Side-chain substitutions in a minibinder against a DUF4911 protein

The target, from a DUF4911 domain-containing protein of unclassified Bdellovibrionales, has the sequence: MVSAIKKIIRVRKEDSAYVYFILESYEGITSYSTLDHRSGALYRDLELSIPPDFLSETEALLERLGDLVHELPAGAGDSAASGSG

The starting design, an 81-residue minibinder, has the sequence: SVEEARRRFREQARRQLRRLRREIGDPEAFLREVERLADSAGGRVFPRLLDMYSEEEARELAEILKRAFVEVAREILEAEQ

The two are predicted to dock like this:
């Protein structure tokens, strides 16, 4: 059994519609969900769940998105650190 | 607002589609690929927009973004003349 690869990306709130559109335009390369954020946050964090067979394609897409997306370190979405700000 | 979201979307689409334009040299093939991407996204982006928009706004916006993506591609080709 092979687990999906997790990545967390941060995008500006006003750019979320574009990023959602692009992720949905490349059908099946990744799934994603919007992580919790504080009320009024000017950003959205998306957790990507990437099938290993599509890792290269997903990484290429993130690279094309460029400075629109900021990949967060592996510990950034740690639920044990929730509430720390 | 829907209008602000459309404007921001077009700015980012222009950057992305200029990169795709360099990868696809045939202008007709470029436009067909853009249309295919927009068709693929069009119905599936709606539930994602509910994060920030009402149901009616999200439906409207999904169609607006689909059209805008293709419009930007045409603008890129037109600018090359």
């Amino acid at each position: 059994m092979v687990s999906a690869i997790k990545k967390i990306i941060r995008v500006r709130k006003e750019d979320s519609a574009y990023v959602y559109f692009i992720l949905e335009s490349y059908e099946g390369i990744t799934s994603y969900s919007t992580l919790d954020h504080r009320s009024g946050a000017l950003y959205r964090d998306l957790e990507l769940s990437i099938p290993p067979d599509f890792l290269s394609e997903t990484e290429a897409l993130l690279e094309r998105l460029g400075d629109l997306v900021h990949e967060l370190p592996a510990g950034a979405g740690d639920s044990a650190a929730s509430g720390s700000g | 607002s829907v209008e602000e979201a459309r404007r921001r979307f077009r700015e980012q689409a222009r950057r992305q589609l200029r990169r795709l334009r360099r990868e696809i040299g045939d202008p007709e093939a470029f436009l067909r690929e853009v249309e295919r991407l927009a068709d693929s996204a069009g119905g599936r982006v709606f539930p994602r927009l509910l994060d920030m928009y009402s149901e009616e706004e999200a439906r409207e916006l999904a169609e607006i973004l689909k059209r805008a993506f293709v419009e930007v591609a045409r603008e890129i080709l037109e600018a090359e003349q």

The site centers on a helical stretch of the target that presents A17, Y18, Y20, F21 and I22. Around this hydrophobic patch lie the target's acidic E14, D15, E24 and E27 and its basic R44 and R64. The starting binder meets it with three helices, placing F9, V45, L49, L65 and F69 on the patch and R8, R44 and R48 against the acidic rim. All structures here are predicted, and the binding outcomes are computed from them rather than measured.

The first variant carries L65M in binder helix 3 and is predicted to weaken binding. The leucine rests against target F21, whereas the methionine reaches both Y18 and F21 with the binder in a different pose. Methionine is more flexible than leucine and may define the fit less well despite its reach. The starting design is retained.

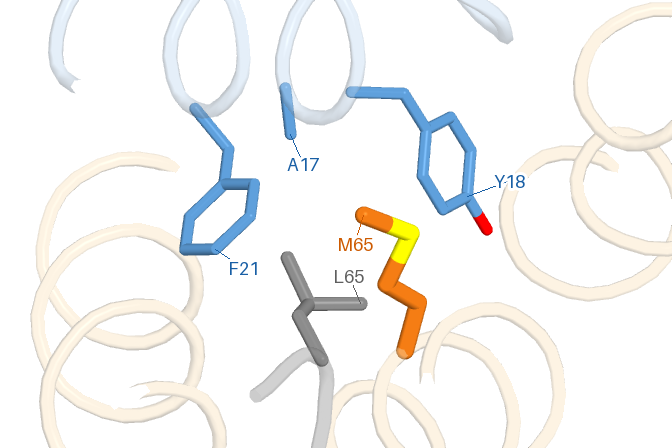
Binder substitution L65M is shown with the old side chain in gray, the new one in orange, and target A17, Y18 and F21 in blue. These views use one predicted model apiece and draw its polar contacts as dashes; the text follows the consensus of the predictions, so the two can differ.

With S40G, in helix 2, predicted affinity stays about the same. The serine lies against target S25 and hydrogen bonds to its backbone, while the glycine only grazes target E24. That hydrogen bond appears to contribute little, perhaps because water can replace it. The substitution is not kept.

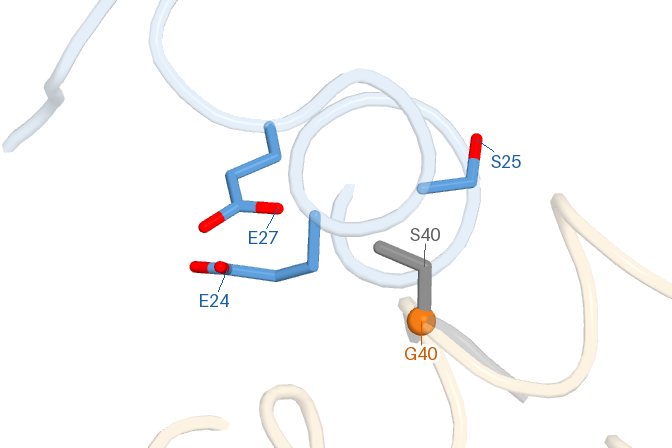
Binder S40G is shown with target E24, S25 and E27.

Q12F in helix 1 together with R48Y in helix 2 gives a modelled interface that is likely worse than the starting one. The pose shifts, and position 12 moves from target Y18 and L68 to I22, L61, R64 and L65. The tyrosine at 48 keeps the arginine's contact with target Y20 and Y32 and adds T34, but loses the salt bridge to E24 and the hydrogen bonds to Y32. These polar losses may outweigh the new packing, although neither substitution is tested alone. Both are dropped.

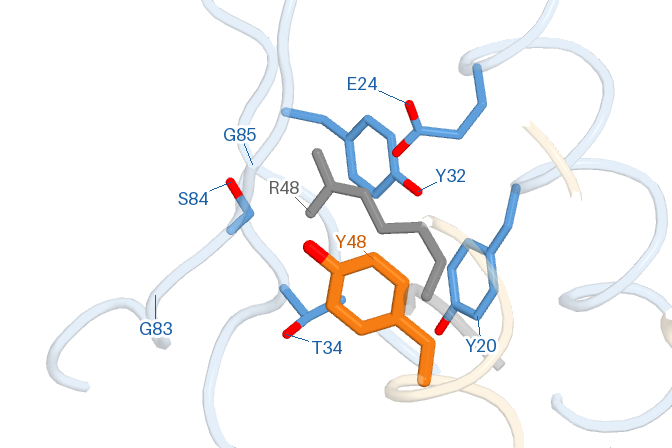
Binder R48Y is shown with target residues including Y20, E24, Y32 and T34.

The pairing of F9I in helix 1 and K66E in helix 3 is computed to be strongly affinity-reducing. Binder F9 ordinarily sits against target Y18 and F21, and K66 just brushes F21. The variant cannot be placed reliably on the target, so its contacts are unknown. A shorter, beta-branched isoleucine may fit the aromatic pair poorly, but the charge reversal could also contribute. Neither is adopted.

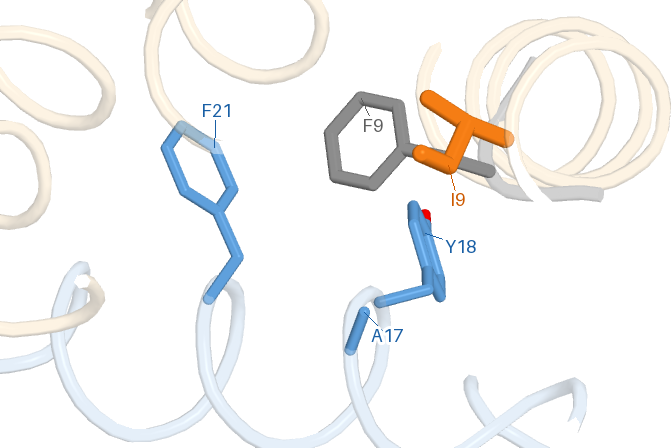
Binder F9I is shown with target A17, Y18 and F21.

With A13Y in helix 1 and L49D in helix 2, predicted affinity sinks far below that of the starting design. Before the change, A13 makes only marginal contact with target Y18, and L49 covers target A17. Afterward no dependable pose emerges. Burying a carboxylate against a hydrophobic surface is usually costly, and the tyrosine may also lack room. The pair is set aside.

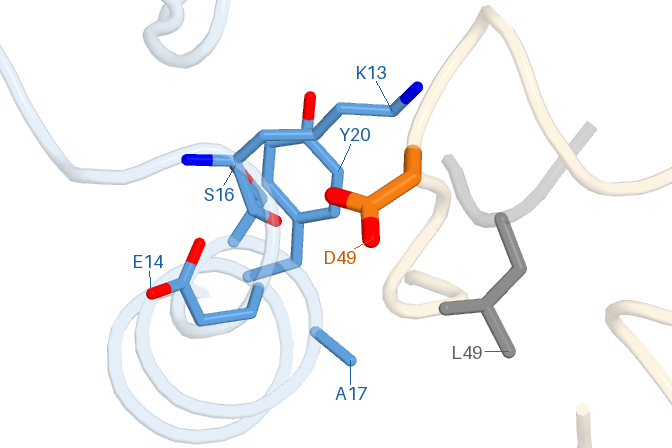
Binder L49D is shown with target K13, S16, A17 and Y20, with the variant laid onto the earlier design's pose.

F9L and Q16L, placed together in helix 1, seem highly favorable to predicted binding. L9 keeps the phenylalanine's contacts with target Y18 and F21 and adds I22, while position 16 leaves target Y18 for S25 and Y26. The pose shifts, bringing binder V2 onto target Y18 and binder A5 onto D15 and Y18. In exchange, binder R8 gives up target E14, and binder Q12 gives up Y18. The leucines plausibly let helix 1 settle more fully along the hydrophobic surface, though their separate contributions are unresolved. This variant becomes the best design so far.

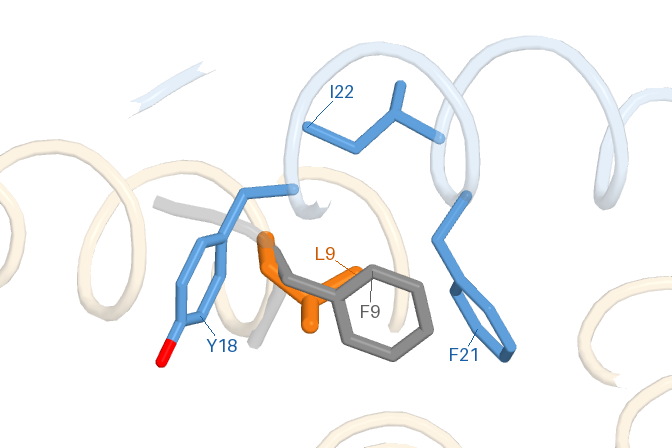
Binder F9L is shown with target Y18, F21 and I22, with the old binder laid onto the new pose.

Adding S40Y in helix 2 and L65Y in helix 3 to that design is predicted to weaken binding greatly. In the best design so far, S40 only skims target E27, but binder L65 nestles among target A17, Y18 and F21. The double tyrosine variant has no reliable placement. Crowding at position 65 is a reasonable explanation, without ruling out an effect at 40. Both substitutions are discarded.

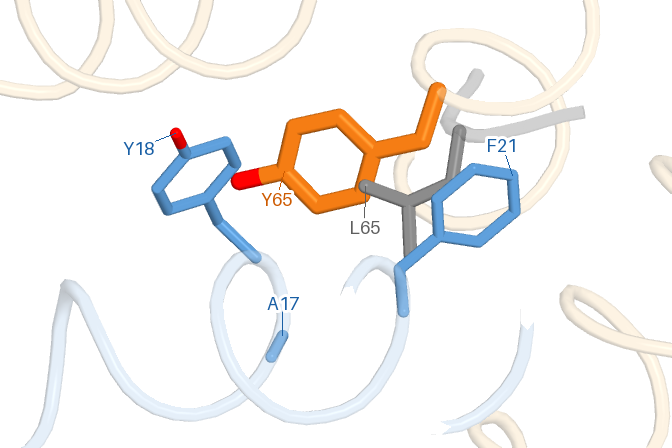
Binder L65Y is shown with target A17, Y18 and F21.

Predicted affinity for the A41R variant, altered in helix 2, goes down sharply. The alanine's methyl group fits against target F21, E24 and S25, and with arginine the binder's position becomes uncertain. Although the nearby target acids might seem to invite a positive charge, the space is probably too tight for so long a side chain. Alanine stays.

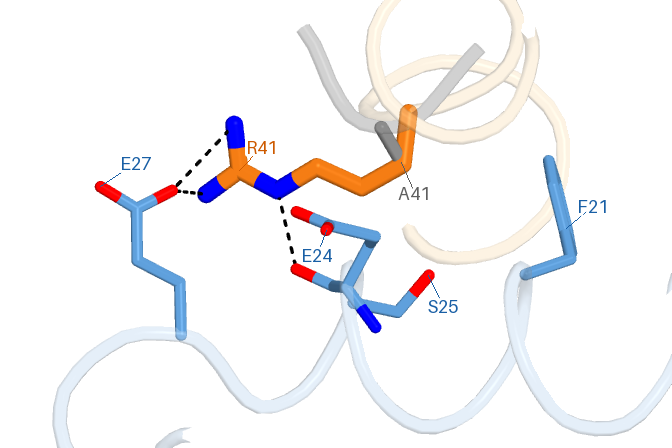
Binder A41R is shown with target F21, E24, S25 and E27.

For L16I in helix 1 with L65I in helix 3, the computed interface is much worse than that of the best design so far. Both isoleucines keep the leucines' target partners: S25 and Y26 for position 16, and A17, Y18 and F21 for position 65. Elsewhere, binder D51 loses its salt bridge to target R44, while binder M52 gains contact with target S16 and binder Y53 hydrogen bonds to the backbone of target K13. These contacts do not readily explain so large a drop. Beta branching, which suits helices less well, may play a part. Both leucines remain.

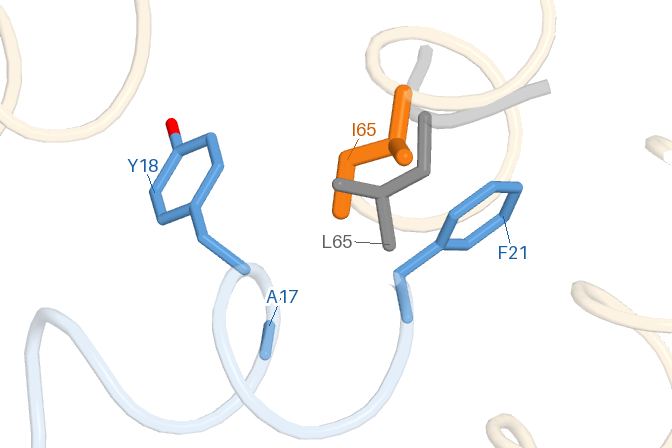
Binder L65I is shown with target A17, Y18 and F21.

A5W, in helix 1, is predicted to be strongly affinity-reducing. The alanine tucks between target D15, Y18 and L68, whereas the tryptophan touches only Y18. Binder V2 and R6 also lose their contacts with that tyrosine. The bulky ring appears to prop this end of the helix away from the target, and it is not carried forward.

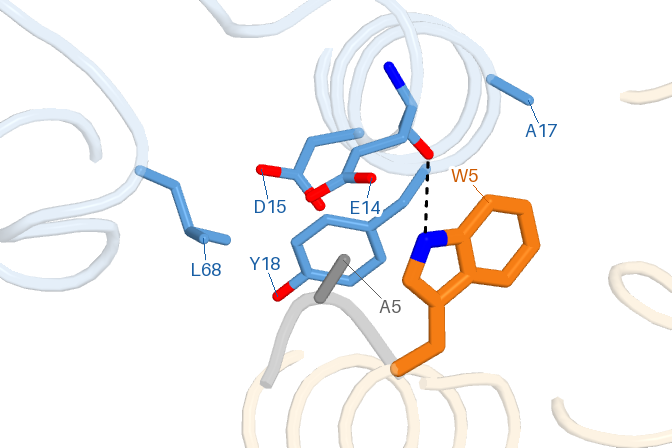
Binder A5W is shown with target residues including D15, Y18 and L68.

With R19K in helix 1 and L65E in helix 3, expected affinity falls far below that of the best design so far. Binder R19 forms a salt bridge with target E57, and binder L65 contacts target A17, Y18 and F21. The variant yields no trustworthy pose for comparison. Lysine preserves the positive charge, so glutamate on the hydrophobic patch is the likelier cause, although the pairing cannot establish this. Neither is kept.

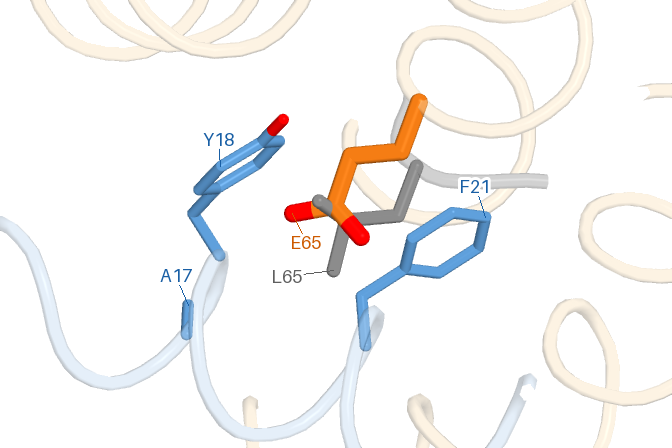
Binder L65E is shown with target A17, Y18 and F21.

L49V, placed alone in helix 2, appears very unfavorable to modelled binding. The leucine spans target A17 and Y20, and with valine the binder no longer docks in a well-defined way. Valine is also nonpolar but is shorter and beta-branched, which suggests that this position needs reach and shape as well as hydrophobicity. Leucine is retained.

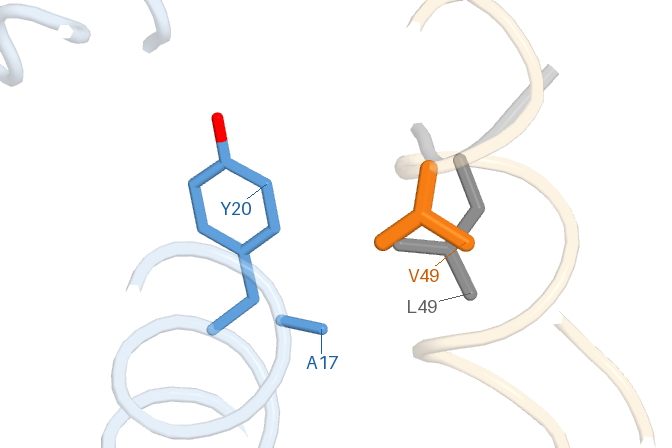
Binder L49V is shown with target A17 and Y20.

R8Q, in helix 1, is predicted to strengthen binding. Arginine and glutamine both hydrogen bond to the backbone of target R64 and lie against target L65 and L68, so the contacts alone do not explain the gain. Since the earlier pose shift, binder R8 has had no salt bridge to target E14, and a neutral amide may do the remaining job without holding a positive charge near target R64. R8Q joins F9L and Q16L in the best design so far.

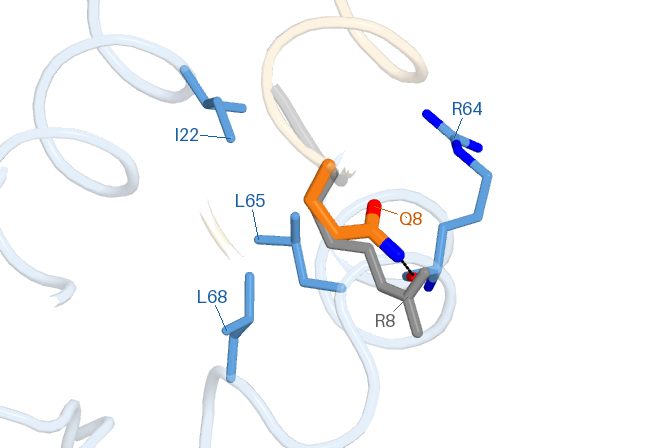
Binder R8Q is shown with target I22, R64, L65 and L68.

Predicted affinity for the variant with L16Y in helix 1 and D51E in a loop drops steeply. The tyrosine leaves target S25, contacts I22, Y26, R64 and L65, and hydrogen bonds to Y26 and R64. The pose shifts, and binder Q12 and R19 gain contacts while V2 loses its hold on target E14, D15 and Y18. Meanwhile, binder E51 finds no stable partner in place of the aspartate's salt bridge to target R44. The local gains seem to be outweighed by losses elsewhere, and the pair is dropped.

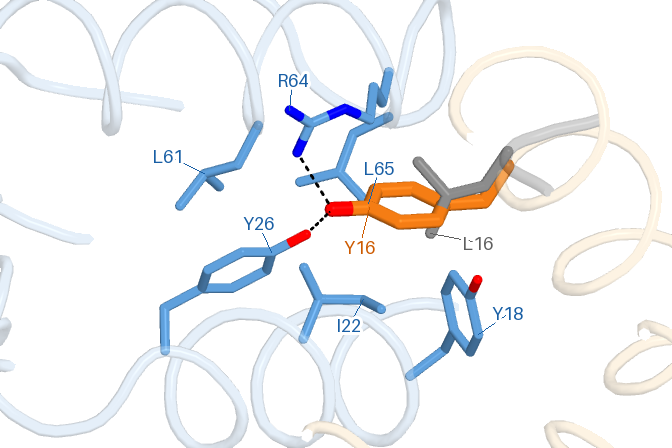
Binder L16Y is shown with target I22, Y26, R64 and L65, with the old binder laid onto the new pose.

L16V alone gives a computed interface far worse than that of the best design so far. The valine still touches target Y26 but no longer reaches S25. Binder V2 loses its backbone hydrogen bond to target D15, and binder R36 its salt bridge to target E27. Binder Q12 trades packing against target R64 for a hydrogen bond to Y26, and binder E4 comes near the like-charged target D67. A shorter, beta-branched residue here apparently disturbs the fit well beyond its own neighborhood. L16 stays.

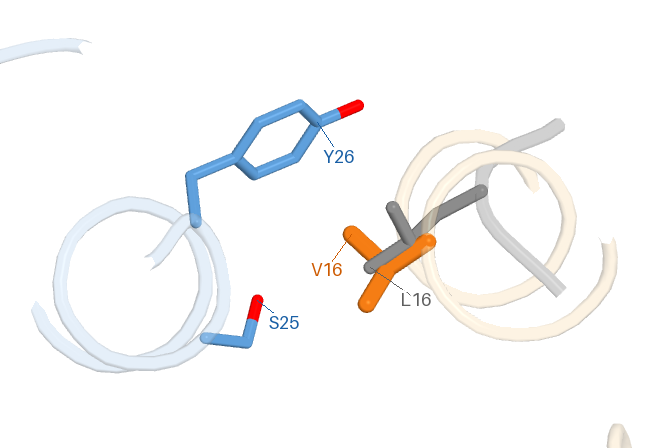
Binder L16V is shown with target S25 and Y26.

V2N with R19G, both in helix 1, is computed to be roughly affinity-neutral. The asparagine keeps the backbone hydrogen bond to target D15 and replaces the valine's packing against E14 and Y18 with a hydrogen bond to the E14 backbone. The glycine forfeits the salt bridge to target E57. Either these peripheral contacts matter little or the changes offset each other. The best design so far is unchanged.

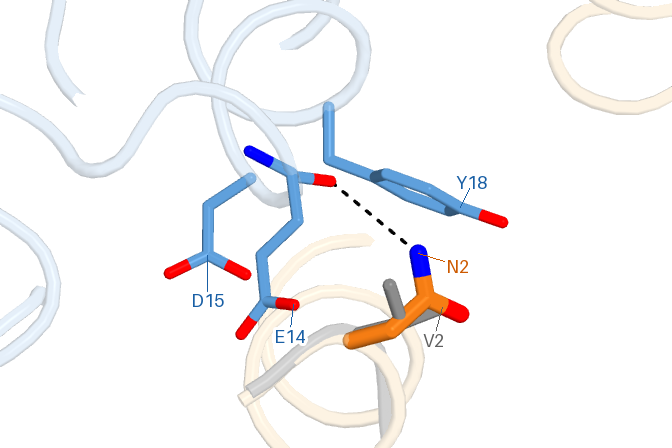
Binder V2N is shown with target E14, D15 and Y18.

With S1R at the N terminus and R15D in helix 1, predicted affinity falls below that of the best design so far. Binder D15 turns a like-charge approach to target R64 into a salt bridge and adds a hydrogen bond to target Y26. Binder R1 settles against target E14, which the serine hardly reached, but neighboring V2 loses its backbone hydrogen bond to target D15. That loss, or aspartate's low helix propensity, may outweigh the improved charge pairing. Neither substitution is adopted.

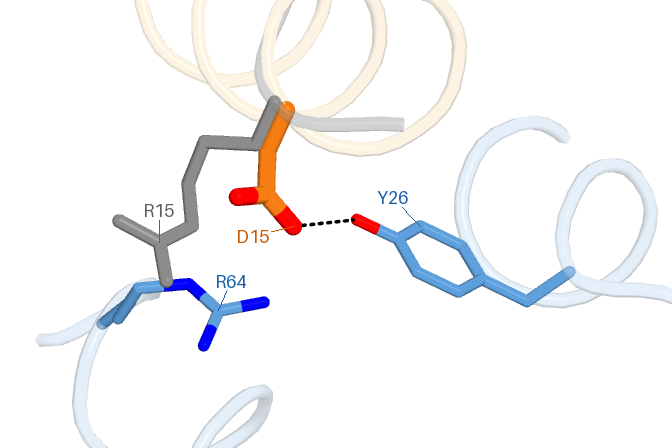
Binder R15D is shown with target Y26 and R64.

The best design overall carries R8Q, F9L and Q16L. It is predicted to bind far better than the starting design, and its interface is modelled with confidence.

Its sequence is: SVEEARRQLREQARRLLRRLRREIGDPEAFLREVERLADSAGGRVFPRLLDMYSEEEARELAEILKRAFVEVAREILEAEQ

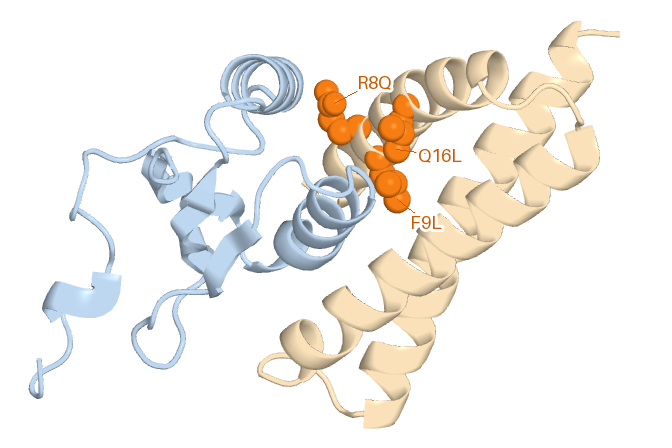
The whole final complex is shown with the target in pale blue, the binder in pale orange, and the side chains that differ from the start as orange spheres.

For this target, the predictions favor a closely fitted hydrophobic surface over A17, Y18, Y20, F21 and I22, extending to S25 and Y26. Binder leucines at 9, 16, 49 and 65 supply much of it, alongside the unvaried V45 and F69. Every variant that puts isoleucine or valine at one of those four positions fares much worse, although only L16V and L49V isolate the effect. Binder positions 5 and 41 favor a small side chain, with alanine lying close against the target at both.

At the rim, the predictions favor neutral glutamine over arginine at binder position 8, beside target R64. The final design also keeps binder R44 paired with target E24, binder R48 hydrogen bonded to target Y32, and binder D51 paired with target R44, though none is tested alone. Binder positions 2, 19 and 40 tolerate some change. The changes to avoid are bulk at the two alanines, beta branching at the leucines and, on the evidence of paired substitutions, acidic residues on the hydrophobic patch or tyrosine at 16 or 65.